A Nanobody Against the Antitoxin HicB

A lone cysteine sits on a strand of HicB, an antitoxin from Rothia dentocariosa, beside a helix whose hydrophobic side chains give way to glutamates at one end. This surface is the site for a 120-residue nanobody. Structures and binding outcomes here are all computed predictions, not measurements.

Target sequence, possibly a single domain: MSIPREELYTYRVEWSEEDQEFVGTVAEFPSLSCLADSSLDALSGIQQVVLQAIGILGEEGKPVPEPYRLRQEPPTHSQDRFFGW

Starting nanobody: QVQLQESGGGLVQAGGSLRLSCAASGSIRRINIMGWYRQAPGKQRELVAHSFRGGDTDYADSVKGRFTISRDNAKNTVYLQMNSLKPEDTAVYYCNALVNLSGGNVERYWGQGTQVTVSS

This is the structural model for those sequences.
Amino acid sequence: MSIPREELYTYRVEWSEEDQEFVGTVAEFPSLSCLADSSLDALSGIQQVVLQAIGILGEEGKPVPEPYRLRQEPPTHSQDRFFGW
Amino acid sequence: QVQLQESGGGLVQAGGSLRLSCAASGSIRRINIMGWYRQAPGKQRELVAHSFRGGDTDYADSVKGRFTISRDNAKNTVYLQMNSLKPEDTAVYYCNALVNLSGGNVERYWGQGTQVTVSS
């Protein structure tokens, strides 16, 4: 069973006092978010946003961020990079 | 359901300016991405600009420095200020939005398009 690429991204769900809703975010796409009445729906929503954003990047011929958990590191040092959105 | 309505298109002389607007209406929780695409006859639809709710923007190379996208989240409206227009900008301009609906559902919507014609 293969795992869809978008499920390998680092997602976070928090309560937003300002919005009075749960907010879903994703580390690899700092500009994206999704609000929902429940934490489960916020998580589902942000994953759907990411899937659509990947499609949009593909239409533009732009690179899609690699999930942090899949990035290769040399044995003697590590390097983390964020795709700036 | 959600509807996108474009306005502001028309005929303009080369070197002129136009401002497009797109208002989203319906059962909307949040709009993540709003933007503009265009399609000239016989060509594939191409990105013009999009605005992310977090404030980031992106532009096609052909319009950088001439077009400015902005949005009003309270009105669920996106704008495209088009300056220094060229005949090559002639196309139908479509609004697009990635909309956060109830229940965690997310859908992409398109407007009907507005014609922009730039004469030499």

Numbering is sequential along each chain. Every replacement is in the nanobody, and each mutant is made from and compared with the current lead, initially the starting design.

1. The replacement p.Arg29Phe removes a CDR1 arginine that forms salt bridges with target Glu21 and Asp37. Predicted binding improves greatly, and the mutant becomes the current lead. Phe29 has no steady contact, but binder Arg30 takes over target Glu21, and binder Arg53 engages target Ser33. The benefit may come from letting these other side chains settle differently.

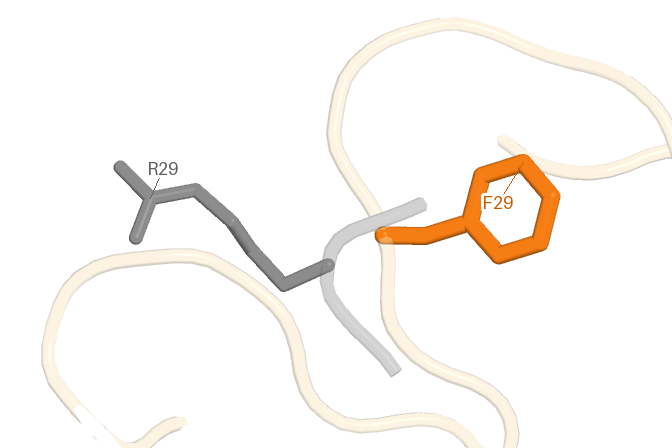
The p.Arg29Phe site, with no target residue near enough to draw; close-ups show old side chains in gray, new ones in orange and target residues in blue. Dashes in these pictures mark polar contacts in a single prediction; the discussion ignores those that don't recur across predictions.

2. In CDR2, p.Gly54Leu adds a side chain where glycine makes no lasting contact. For binding, the change is predicted to be very harmful. Leu54 packs against target Ser31, while binder Arg53 loses its packing on target Ser33. The loop may need glycine's small size or backbone freedom.

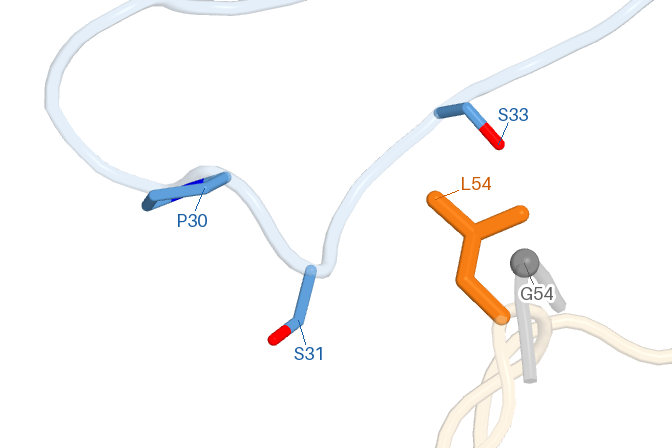
The p.Gly54Leu replacement with target Pro30, Ser31 and Ser33.

3. The replacement p.Asp56Glu lengthens a CDR2 side chain that hydrogen-bonds to and rests against target Ser31. With this change, the modeled interaction is severely undermined, and no reliable pose emerges. The charge is unchanged, so the extra methylene may misplace the carboxylate in this setting.

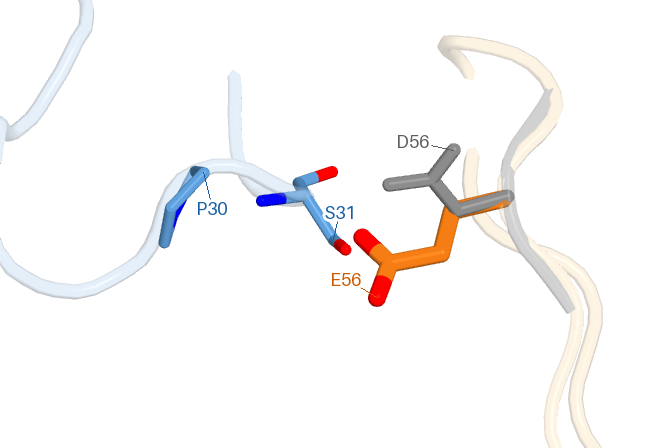
The p.Asp56Glu mutant laid onto the earlier pose, with target Pro30 and Ser31.

4. The mutant p.Phe52Trp/p.Asp56Glu/p.Gly103Arg alters two CDR2 residues, Phe52 against target Ser31 and Leu32 and Asp56 against Ser31, along with a CDR3 glycine lacking steady contacts. Its affinity is estimated to be higher than the current lead's, and all three replacements carry forward. The pose shifts: Trp52 meets target Leu32, Ala53 and Leu57, Glu56 has no stable partner, and Arg103 grazes target Ala36 and Asp41. Binder Arg30 trades target Glu21 for Asp19. The larger ring plausibly fills a hydrophobic patch, and the new pose may make Glu56 tolerable, but the contributions cannot be separated.

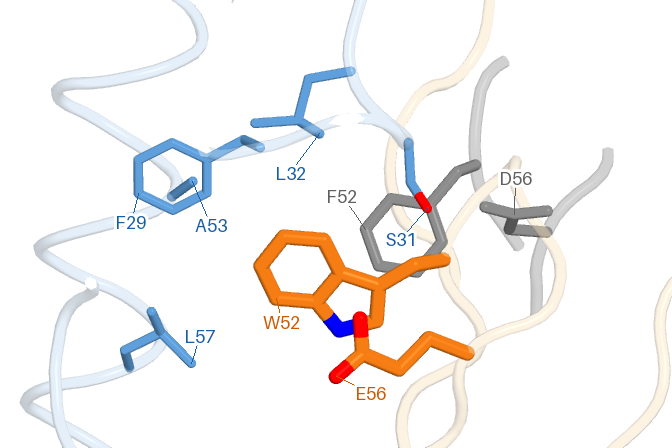
The p.Phe52Trp/p.Asp56Glu replacements with target Phe29, Ser31, Leu32, Ala53 and Leu57.

5. In CDR3, p.Asn100Leu replaces a residue that lies against target Cys34 and hydrogen-bonds to the backbone of Leu35. Following this change, the complex shows greatly impaired predicted binding. Leu100 keeps the cysteine contact but loses the hydrogen bond. Although similar in size, leucine probably leaves a polar group on the target strand unsatisfied.

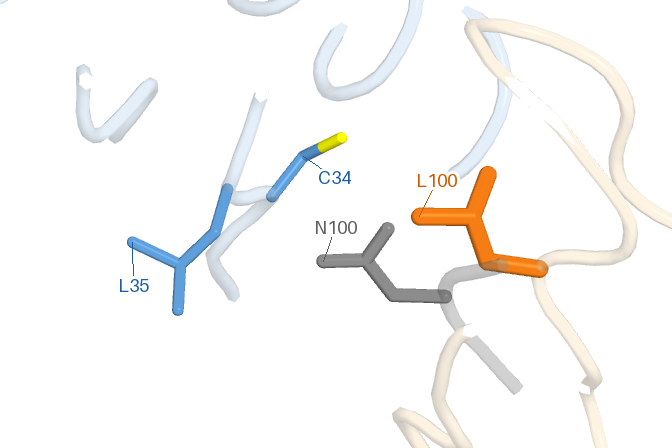
The p.Asn100Leu replacement with target Cys34 and Leu35.

6. The mutant p.Trp52Phe/p.Asp58Glu/p.Arg103Ser changes the ring on the target's hydrophobic patch, a CDR2 aspartate near target Glu60 and Lys62, and the arginine grazing target Ala36 and Asp41. In the model, the combination seems to hurt binding badly. Phe52 reaches only target Ser31 and Leu32, Glu58 leaves Lys62 but stays near the like-charged Glu60, and Ser103 finds no steady partner. Any of these losses could contribute.

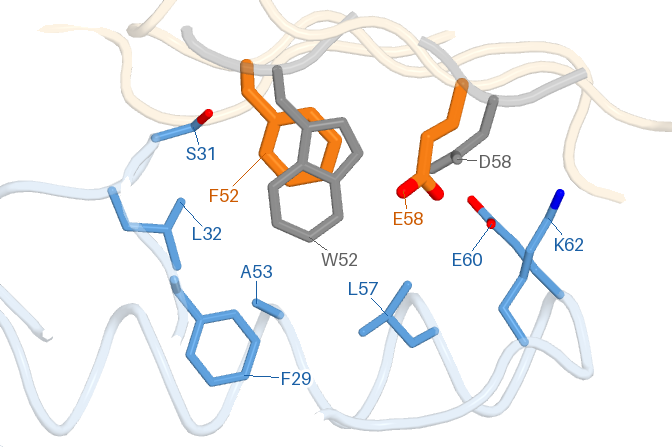
The p.Trp52Phe/p.Asp58Glu replacements with target Phe29, Ser31, Leu32, Ala53, Leu57, Glu60 and Lys62.

7. The replacement p.Val106Ser affects a CDR3 valine that sits against target Gly45, Gln48 and Val49, with its backbone hydrogen-bonded to Gln48. Here, predicted binding suffers greatly, and the mutant cannot be placed with confidence. A small, polar serine presumably fails to cover the helix surface that glycine leaves open.

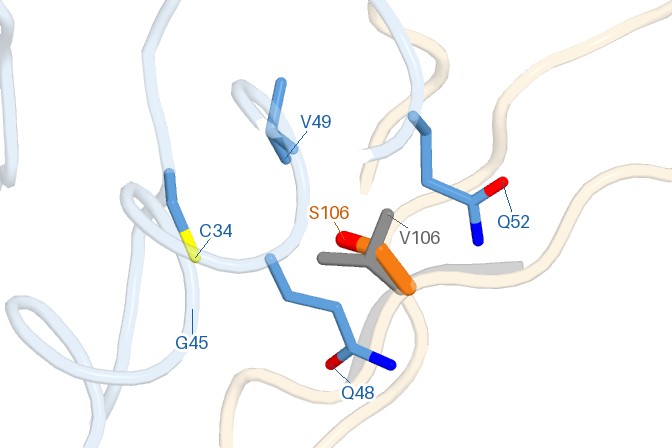
The p.Val106Ser replacement with target Cys34, Gly45, Gln48, Val49 and Gln52.

8. The replacement p.Leu98Ile moves the branch point of a CDR3 side chain touching target Val49 and Gln52. For binding, it is predicted to be inconsequential, and the current lead stays. Ile98 keeps Gln52 and exchanges Val49 for target Ile56. One hydrophobic contact along the helix apparently substitutes for another.

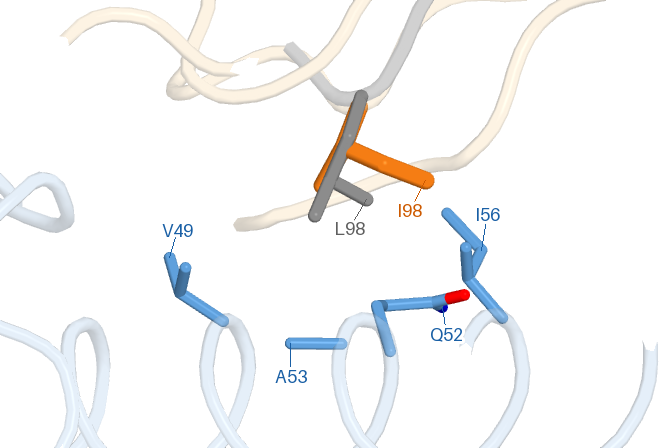
The p.Leu98Ile replacement with target Val49, Gln52, Ala53 and Ile56.

9. The mutant p.Arg53Gln/p.Leu101Ile/p.Arg103Pro alters three lightly engaged residues: CDR2 Arg53 by target Ser31, CDR3 Leu101 by target Leu35, and Arg103 by target Ala36 and Asp41. Owing to these changes, the computed interaction is much weakened. Gln53 and Pro103 only brush the target, and Ile101 has no steady contact. Binder Gly104 gains a backbone hydrogen bond to target Leu35, but binder Arg30 loses its salt bridge and Asn100 and Val106 lose some packing. A reshaped CDR3 or reduced positive charge could be responsible.

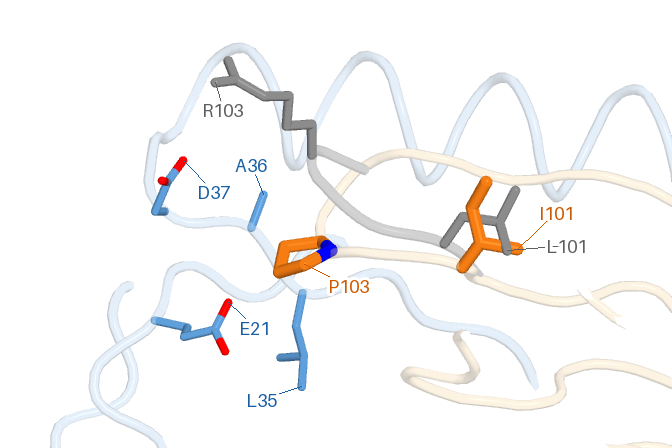
The p.Leu101Ile/p.Arg103Pro replacements with target Glu21, Leu35, Ala36 and Asp37.

10. The mutant p.Arg30Phe/p.Ile33Val/p.Arg103Phe changes two CDR1 residues and the lightly engaged Arg103. Arg30 pairs with target Asp19, hydrogen-bonds to Ser33 and lies on Leu35, while Ile33 touches target Ala53. The estimated affinity is far below the current lead's. Phe30 covers target Ser33, Cys34 and Leu35, Val33 merely skims target Leu32, and Phe103 meets target Asp37. Aromatic packing may be a poor trade for positive charge beside these acidic residues, though the smaller valine may also matter.

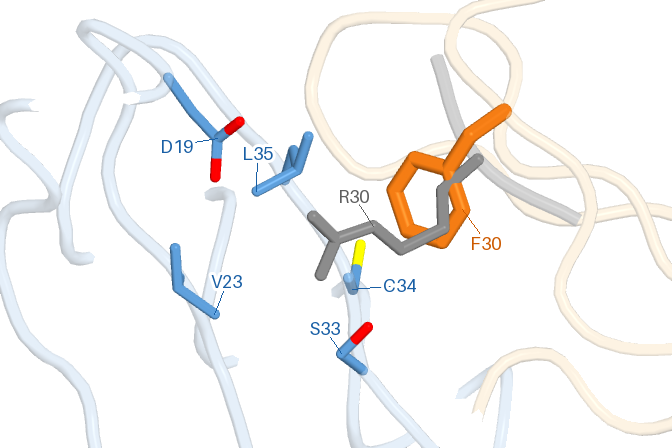
The p.Arg30Phe replacement with target Asp19, Val23, Ser33, Cys34 and Leu35.

11. The replacement p.Leu101Val shortens the CDR3 leucine that grazes target Leu35. Afterward, the complex shows much poorer predicted binding. Val101 makes no persistent contact. So small a loss does not explain the outcome, although branching next to the backbone might disturb the loop.

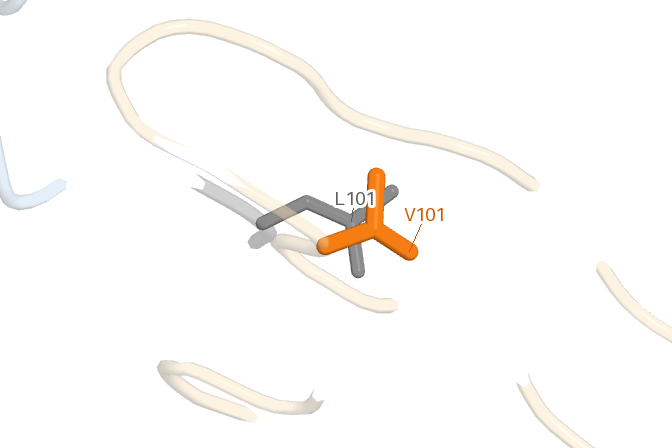
The p.Leu101Val site, with no target residue near enough to draw.

12. The mutant p.Ile33Thr/p.Leu101Phe/p.Gly104Ser alters the contacts with target Ala53 and Leu35, and a CDR3 glycine whose backbone hydrogen-bonds to target Gln48. The set seems, by prediction, to hurt binding severely, and yields no dependable pose. Added polarity at position 33 or crowding in CDR3 are possible causes.

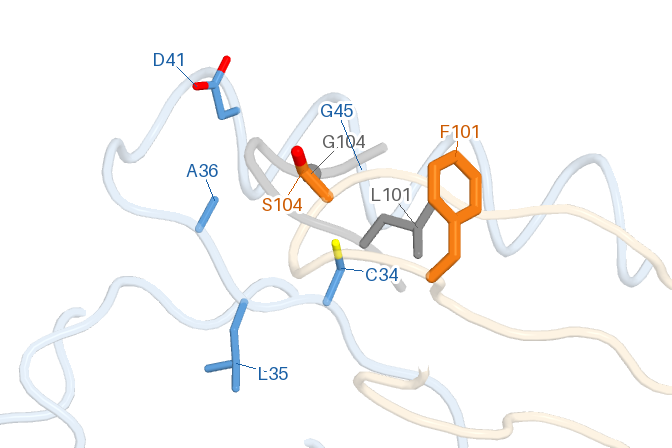
The p.Leu101Phe/p.Gly104Ser replacements with target Cys34, Leu35, Ala36, Asp41 and Gly45.

13. In CDR2, p.His50Lys replaces a histidine hydrogen-bonded to target Glu60. Predicted binding is essentially unaffected, and the current lead is kept. Lys50 forms a salt bridge with Glu60, while binder Tyr37 switches from target Glu59 to Glu60 and binder Asp58 stops packing on target Lys62. The new ion pair may simply offset those rearrangements and the cost of shedding water.

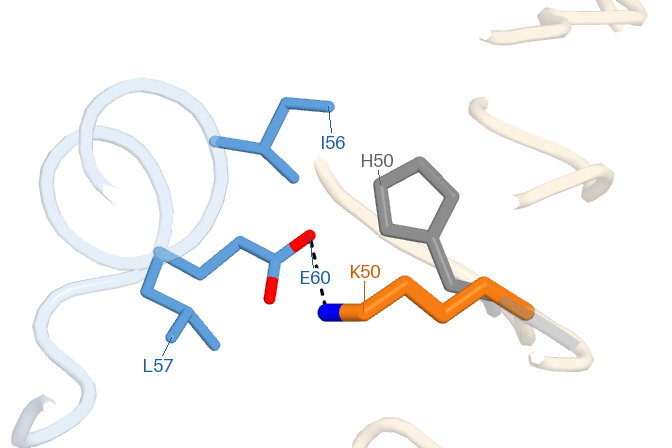
The p.His50Lys replacement with target Ile56, Leu57 and Glu60.

14. The mutant p.Ile33Leu/p.Tyr59Asp/p.Leu101Ala changes the isoleucine on target Ala53, a CDR2 tyrosine skimming target Lys62, and the leucine near target Leu35. For binding, the combination is predicted to be highly damaging. Leu33 moves to target Ile56, while Asp59 and Ala101 remain marginal. Binder Trp52 loses target Leu57, and binder Arg30 and Tyr37 each lose a hydrogen bond, suggesting a looser fit overall.

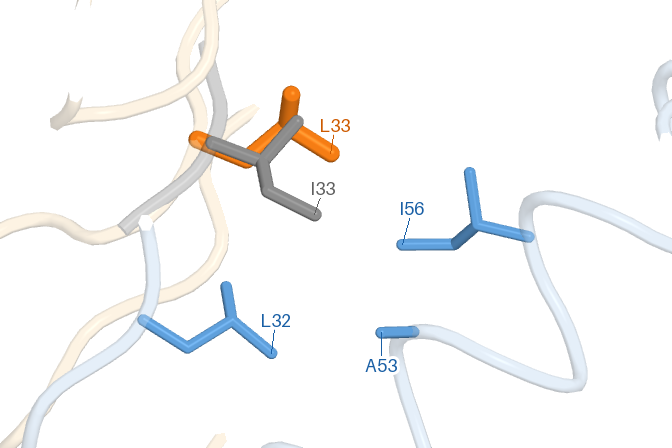
The p.Ile33Leu replacement with target Leu32, Ala53 and Ile56.

15. The replacement p.Arg30Asn exchanges the arginine contacting target Asp19, Ser33 and Leu35 for a shorter, neutral residue. As a result, the modeled interaction is strongly undermined. Asn30 hydrogen-bonds to the backbone of target Ser33 and Leu35 and still packs on Leu35, but the salt bridge is gone. As with phenylalanine here, strand contacts apparently cannot replace the charge pair.

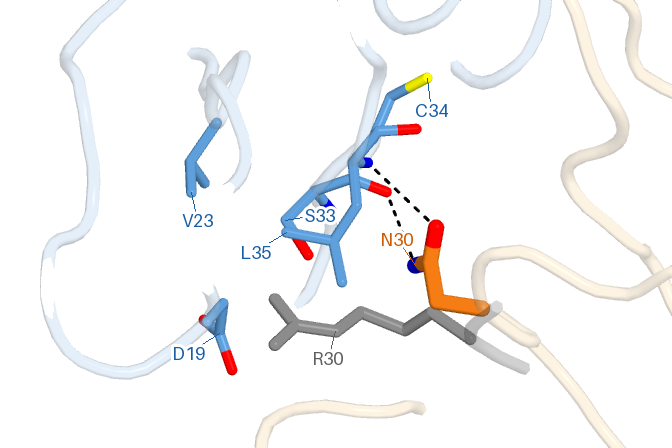
The p.Arg30Asn replacement with target Asp19, Val23, Ser33, Cys34 and Leu35.

16. The mutant p.Arg30Trp/p.Arg103Tyr/p.Val106Trp puts aromatic rings in place of the partner of target Asp19, the arginine near target Asp41, and the valine over target Gly45. Its affinity is estimated to be far lower than the current lead's, with no trustworthy pose. Lost charge and excess bulk against the helix are both plausible reasons.

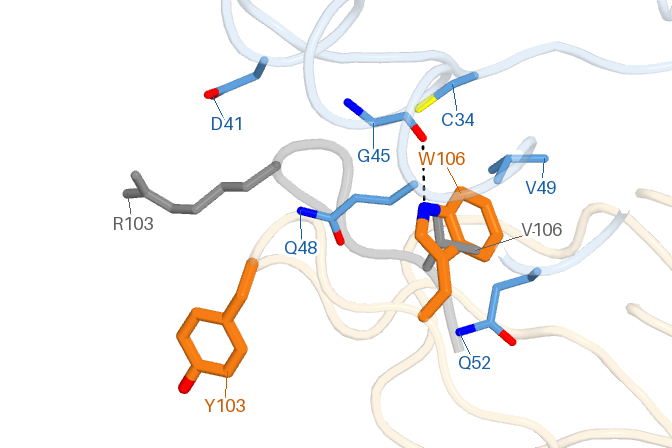
The p.Arg103Tyr/p.Val106Trp replacements with target Cys34, Asp41, Gly45, Gln48, Val49 and Gln52.

The best design overall is mutant 4, which carries p.Arg29Phe/p.Phe52Trp/p.Asp56Glu/p.Gly103Arg. It is predicted to bind far better than the starting design, through a confidently modeled interface in which Phe29 now rests on target Glu21.

Final nanobody: QVQLQESGGGLVQAGGSLRLSCAASGSIFRINIMGWYRQAPGKQRELVAHSWRGGETDYADSVKGRFTISRDNAKNTVYLQMNSLKPEDTAVYYCNALVNLSRGNVERYWGQGTQVTVSS

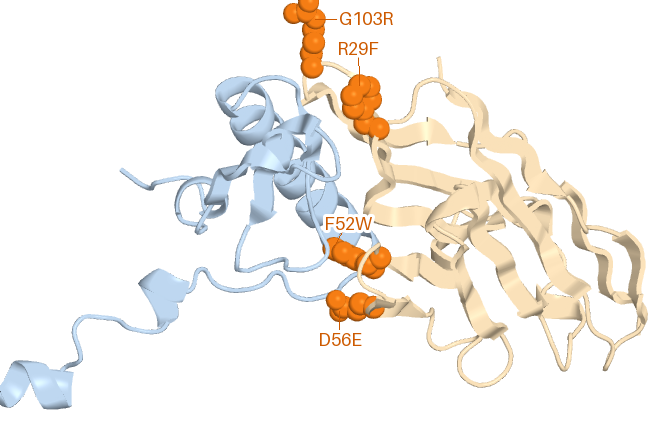
The final complex, with the target pale blue, the binder pale orange and side chains differing from the start as orange spheres.

Along the target's strand, the predictions favor a long, positive side chain at binder position 30 to reach target Asp19, and an asparagine at 100 to bond with the backbone beside target Cys34. Against the helix, they favor a compact hydrophobic valine at 106 and either leucine or isoleucine at 98. Tryptophan at 52 and isoleucine at 33 appear to suit the patch of target Leu32, Ala53 and Leu57, although neither is tested alone. Target Glu59 and Glu60 take donors or cations: binder Tyr37, Arg108, and histidine or lysine at 50.

The predictions also prefer phenylalanine to arginine at binder position 29. They argue against removing the charge at 30, the hydrogen bond at 100 or the hydrophobic cover at 106, against bulk at 54, and against lengthening Asp56 on its own. Leu101 and Arg103 are best kept despite their faint contacts, since every mutant replacing either is predicted to bind much worse, though only p.Leu101Val is tested in isolation.